Client: Which surface does this antibody Fv cover on its target, an HK97 gp10 family phage protein from Pseudomonadota?

Target: MTNAIEQAVEAKRAFGKTVCQRISENIAKLGFSVQTGITLPDFEAAEFSLVTDPYSQSQDLVGYWYNTGKQRIGQIKFHGDGSFYAEYDVVQPHPSKKQFFVEAINAWGQQDNIKTEAKLLDIPQ

Starting Fv: VH: EVQLVQSGAEVKKPGSSVKVSCKASGGSLSDSLVSWVRQAPGQGLEWMGVILPIYGYTNYAQKFQGRVTITADESTSTAYMELSSLRSEDTAVYYCARGERFDYKGPYWGQGTLVTVSS VL: NFMLTQPHSVSESPGKTVTISCTRSSGDIFFHFVQWYQQRPGSAPTTVIYENNKRASGVPDRFSGSIDSSSNSASLTISGLKTEDEADYYCQSSDFLRRYAVFGGGTKLTVL

This is the structural model for those sequences.
Amino acid sequence: MTNAIEQAVEAKRAFGKTVCQRISENIAKLGFSVQTGITLPDFEAAEFSLVTDPYSQSQDLVGYWYNTGKQRIGQIKFHGDGSFYAEYDVVQPHPSKKQFFVEAINAWGQQDNIKTEAKLLDIPQ
Amino acid sequence: EVQLVQSGAEVKKPGSSVKVSCKASGGSLSDSLVSWVRQAPGQGLEWMGVILPIYGYTNYAQKFQGRVTITADESTSTAYMELSSLRSEDTAVYYCARGERFDYKGPYWGQGTLVTVSS
Amino acid sequence: NFMLTQPHSVSESPGKTVTISCTRSSGDIFFHFVQWYQQRPGSAPTTVIYENNKRASGVPDRFSGSIDSSSNSASLTISGLKTEDEADYYCQSSDFLRRYAVFGGGTKLTVL
């Protein structure tokens, strides 16, 4: 992690933890917890990079979460204009279906306007 | 830029099956989703289904349920779409479209595969 | 499940501005990104707009996208029309995790 990345992460740490908490709250409202085997988003566990948008030339701070198999399970992105986007996968058995996972989406906004959505996906297998 | 190269055009008889391939050159399908979309002559784009290889997840449009099978082979970076019980109405150009699960810059489209169903 | 409705055709003169609408029948358009594809005759579709309003690589800045939650619709706007813009345009949206996609019926743009 370069010094520029470390500075960008520090600038977003408090807000990023708030976003992670909001995602975790949405997961809990669906009835899931760490006792059922899911991993909740931890801002400090994300792997960050700075990405320049080729058209706006703004720098985005982009973090990814990975499972133990090194597959991406979530993203949090902070745009140069102060907006953000996050997406996080939860994979575990549904109480009444064979297999499913949840994705919580925090629609873009500013620090005082966080929108969230969570949906159950039916994985036919 | 990721390139998607599809198998060549095919002429099929009614009642037979076709399997179209879609190879990702210069990339991997490991963290991707691959959609299949067809376009009959003079018609719009019609979504057929998707595969998310990471979860083993497939989903098909109701219209094709029972006739379509979408698979992926991670070792060759190739996705496949098989359509069975072909009818003349299945004459179309079949496209694959690849996106990343956490990126909407795509999808990137294959060149298309013409499948002609005639007697 | 939802539908996306586009006008069948639009036409406008070179140098002018055209707007192609895309109305979502159910569910809030705000929560699911809208893409726009351009398809010239005999060619595969190409992405013009992704994430509601971001231009794909190589797309000129006279192409723009927007969404409007009050009408539950998206718009593709092309200013300074050129004859090379004559094509079919499709909007597309999906559900959560893109487990399925819905295309609009397509709009034929004629540049007269």

Consultant: A face made mostly of strands, mixing charged and hydrophobic side chains. All structures and binding effects here are computed, not measured. Numbering runs sequentially along each chain; binder residues carry VH or VL, and unprefixed residues are the target's.

Client: The first round makes VL S to L at position 94, where serine has no steady target contact. Does it lose or gain affinity?

Consultant: It gains predicted affinity and becomes the parent sequence, the base for further substitutions. Leucine makes no steady contact either. VH Y104 gains a hydrogen bond to E87, so the effect may be indirect.

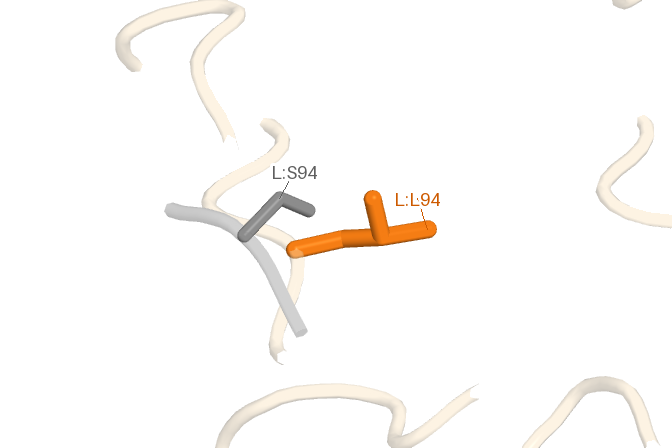
VL S to L at position 94, old binder overlaid on the new pose: old side chain gray, new orange, and target residues (none close enough here) blue. Dashes in these pictures mark polar contacts in a single prediction; some don't hold up in repeat predictions, and the text doesn't count them.

Client: VL R98 also lacks steady contact. After R to S at position 98, does binding go down?

Consultant: No, predicted binding goes up, and serine is kept. It grazes K119 and L121, while the pose shifts and VH D31 pairs with R72. A small, neutral residue probably sits more easily beside positive K119.

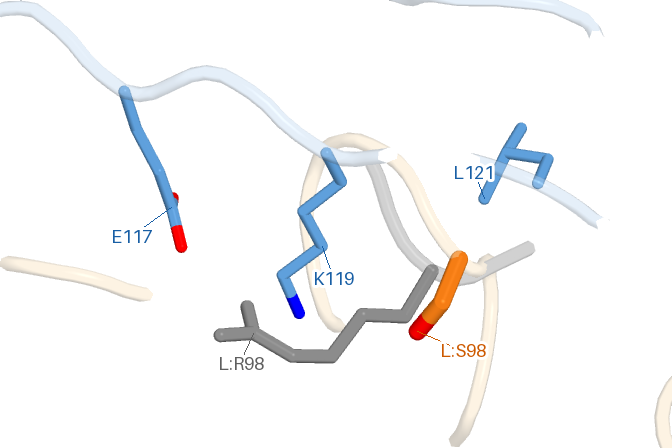
VL R to S at position 98, with E117, K119 and L121.

Client: VL F31 rests against W108 and K115. Does F to R at position 31 push affinity up or down?

Consultant: Down, as modelled, so phenylalanine stays. Arginine still touches W108 and forms a salt bridge with E117, but VH D31 loses R72. An aromatic ring may suit the tryptophan better.

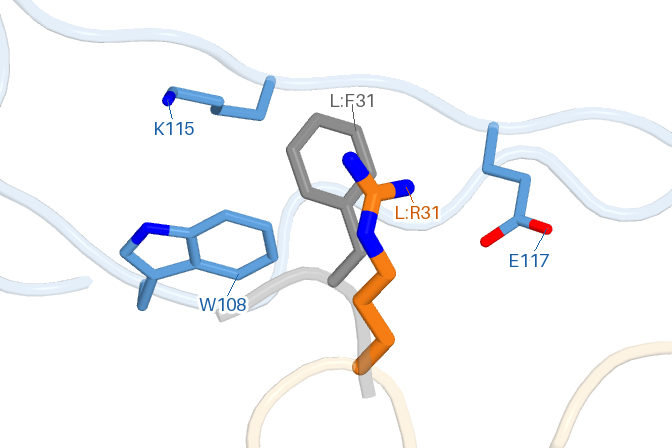
VL F to R at position 31, with W108, K115 and E117.

Client: Next come VH Y to D at position 55 and VL F to Y at position 96. VH Y55 hydrogen-bonds to D89 and touches V91, V102 and I123; VL F96 contacts Y85, N106 and W108. Does binding improve?

Consultant: No, predicted binding declines sharply, and neither is kept. No reliable pose emerges. Aspartate might repel D89, but this round cannot separate the two substitutions.

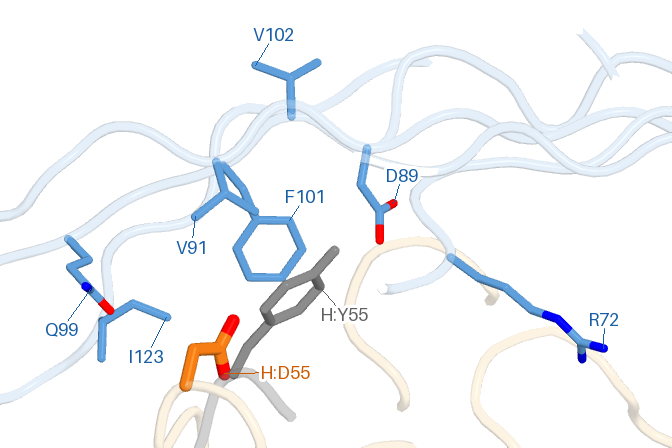
VH Y to D at position 55, with neighbors including D89, V91, V102 and I123.

Client: VL L97 lies against E87, A104, N106 and E117 through K119. Does L to V at position 97 lose or gain affinity?

Consultant: Predicted affinity is about the same, so leucine stays. Valine reaches only E117 and K119, suggesting that a smaller hydrophobic residue is tolerated.

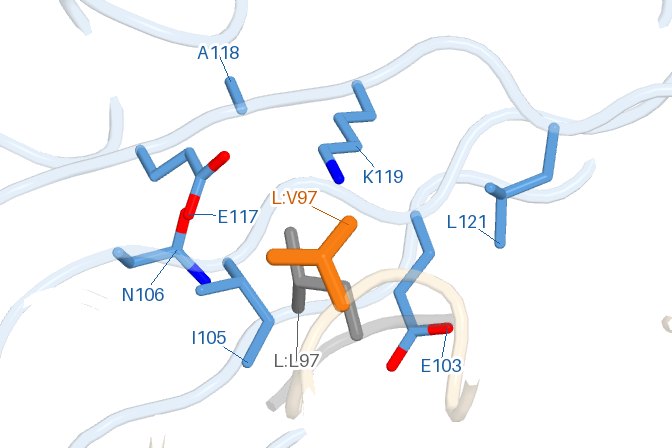
VL L to V at position 97, with neighbors including N106, E117 and K119.

Client: VL K54 touches H79 and forms a salt bridge with D81. Does binding drop after K to S at position 54?

Consultant: Yes, computed binding drops, and lysine stays. Serine has no steady contact, and VL E51 loses its hydrogen bond to H79. Lysine's reach and charge probably both matter.

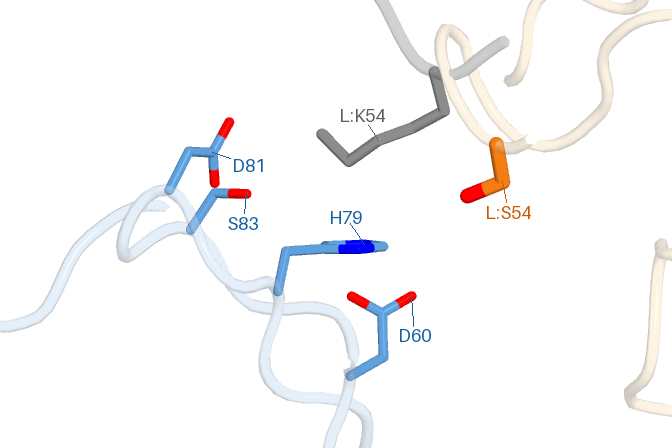
VL K to S at position 54, with D60, H79, D81 and S83.

Client: Now take VL F to G at position 30 with VL D to Y at position 95. The phenylalanine touches W108 and K115; the aspartate pairs with K119 but sits near negative E117. Does affinity move up or down?

Consultant: Up, by prediction, and both join the parent sequence. Glycine only brushes W108, and tyrosine has no steady contact. Elsewhere, VH D103 gains a salt bridge with K77. Relieving repulsion from E117 may help, though neither substitution can be credited alone.

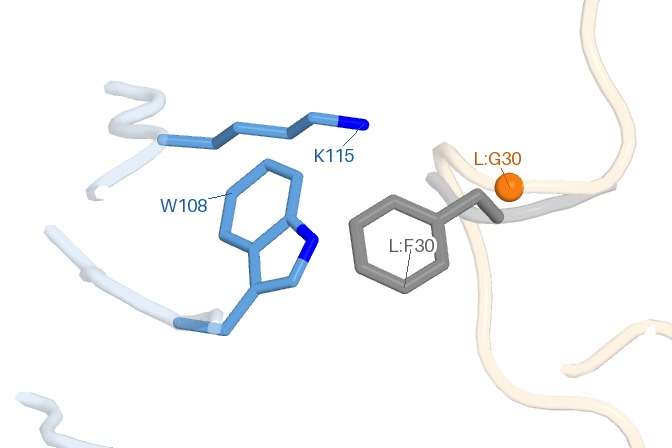
VL F to G at position 30, with W108 and K115.

Client: VL S98 now sits against K119. Does S to G at position 98 improve binding?

Consultant: No, modelled binding declines steeply, so serine stays. The K119 contact goes, the pose shifts, and VH D103 loses K77. Glycine may leave the loop too flexible.

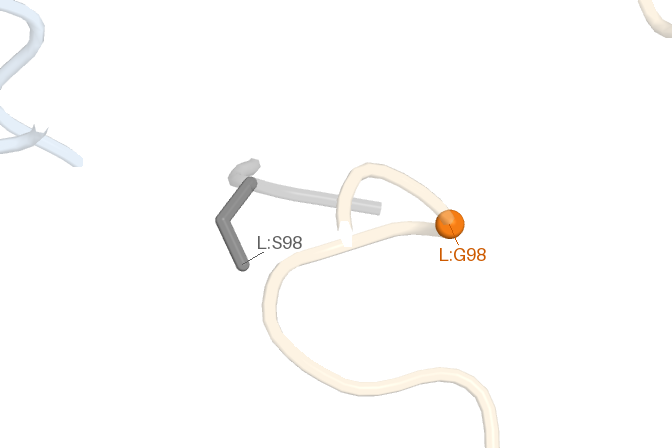
VL S to G at position 98, old binder overlaid on the new pose.

Client: VH Y55 contacts D89, V91 and V102, and VL F96 still touches Y85, N106 and W108. With VH Y to F at position 55 and VL F to Y at position 96, is affinity lost or gained?

Consultant: Predicted affinity is lost, and neither is kept. VH F55 retains hydrophobic contacts but loses the D89 hydrogen bond. In a shifted pose, VL Y96 bonds to D89 and the Y88 backbone, leaving Y85 and W108. Either change could be responsible.

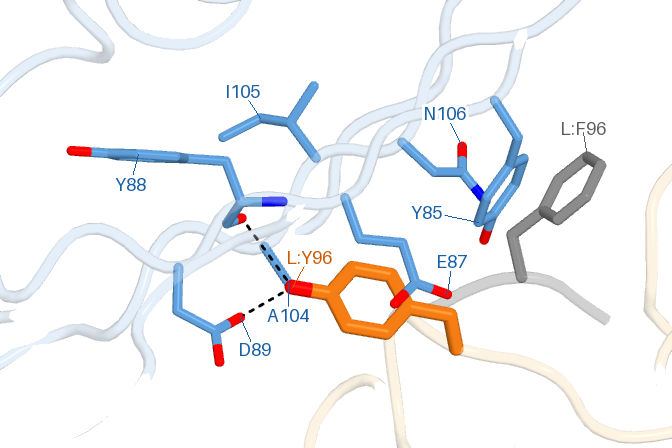
VL F to Y at position 96, with neighbors including Y85, Y88 and D89.

Client: Consider VL V to I at position 34 with VL S to R at position 98. The valine has no steady contact; the serine touches K119. Does binding go down?

Consultant: Yes, predicted binding falls, and the parent sequence stands. Neither new residue holds a target contact, and the shifted pose puts VL K54 near positive K77. Losing serine's contact may contribute.

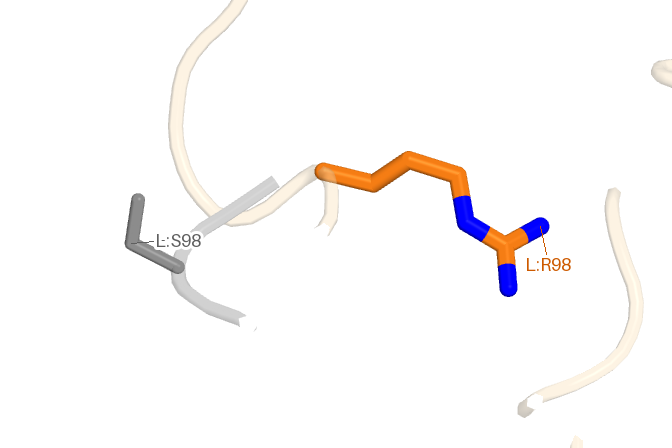
VL S to R at position 98, old binder overlaid on the new pose.

Client: Which way does VL V to I at position 34 push affinity alone, given that valine lacks steady contact?

Consultant: Neither direction, it seems from the prediction, so valine stays. Isoleucine also lacks steady contact. This points to arginine as the previous round's problem.

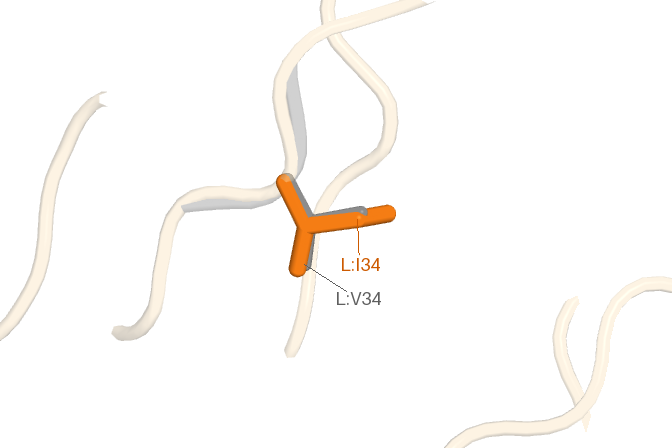
VL V to I at position 34, with no target residue close enough to draw.

Client: VL L97 now contacts E87, A104 through N106, and E117 through K119. Does L to D at position 97 improve binding?

Consultant: No, computed binding declines, and leucine stays. Aspartate loses that packing and sits near E87 as the pose shifts. Lost hydrophobic contact and charge repulsion are both likely costs.

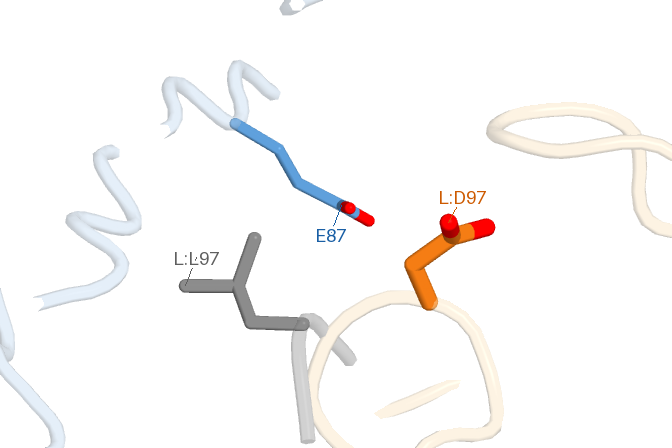
VL L to D at position 97, with E87, old binder overlaid on the new pose.

Client: VH Y55 still bonds to D89 and touches V91 and V102. Does Y to K at position 55 lose or gain affinity?

Consultant: It loses a great deal of predicted affinity, so tyrosine stays. Lysine forms a salt bridge with D89 and touches F101, but leaves both valines. Charge pairing apparently cannot replace the ring's packing.

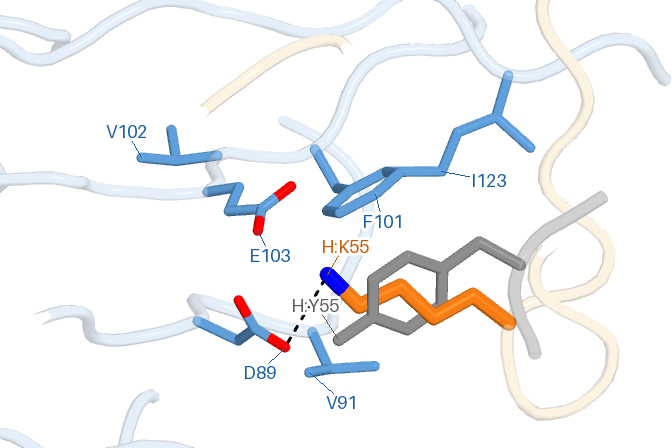
VH Y to K at position 55, with neighbors including D89, V91, F101 and V102.

Client: Does binding go down with only VL S to R at position 98, replacing the serine against K119?

Consultant: Yes, modelled binding goes down, and serine stays. Arginine finds no steady contact, the pose shifts, and VH D103 loses K77. Again, a long positive side chain seems ill-suited here.

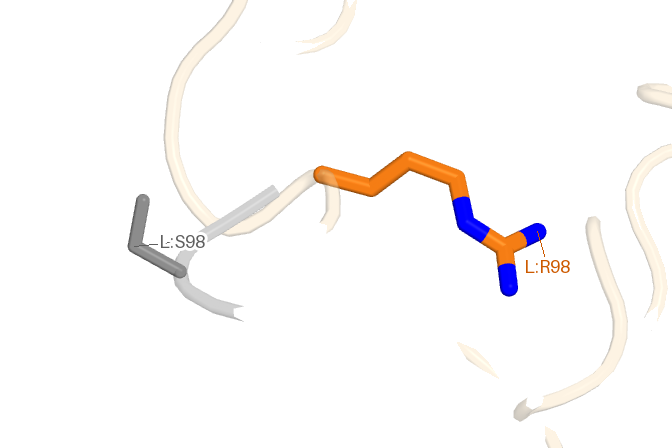
VL S to R at position 98 alone, old binder overlaid on the new pose.

Client: Which variant ranks highest overall?

Consultant: The one from round seven, predicted to bind far better than the start, with a confidently modelled interface. Its substitutions are all in VL: F to G at position 30, S to L at position 94, D to Y at position 95, and R to S at position 98.

Final Fv: VH: EVQLVQSGAEVKKPGSSVKVSCKASGGSLSDSLVSWVRQAPGQGLEWMGVILPIYGYTNYAQKFQGRVTITADESTSTAYMELSSLRSEDTAVYYCARGERFDYKGPYWGQGTLVTVSS VL: NFMLTQPHSVSESPGKTVTISCTRSSGDIGFHFVQWYQQRPGSAPTTVIYENNKRASGVPDRFSGSIDSSSNSASLTISGLKTEDEADYYCQSLYFLSRYAVFGGGTKLTVL

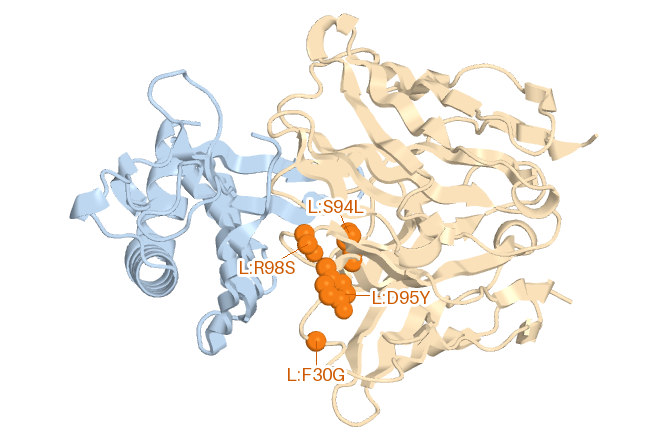
The final complex, target pale blue and binder pale orange, with side chains that differ from the start as orange spheres.

Client: What does this target want from a binder?

Consultant: The predictions favor tyrosine at VH 55 for D89 and the nearby valines, phenylalanine at VL 31 against W108, lysine at VL 54 for D81, leucine or valine at VL 97, and serine at VL 98 beside K119.

The modelled interface also rests on aromatic packing by VH F102, VH Y104 and VL F96, and on salt bridges from VH R101 to D89 and from VH D103 and VL E51 to K77, though no round isolates these.

The predictions argue against charged replacements at VH 55, arginine at VL 31, serine at VL 54, aspartate at VL 97, and glycine or arginine at VL 98.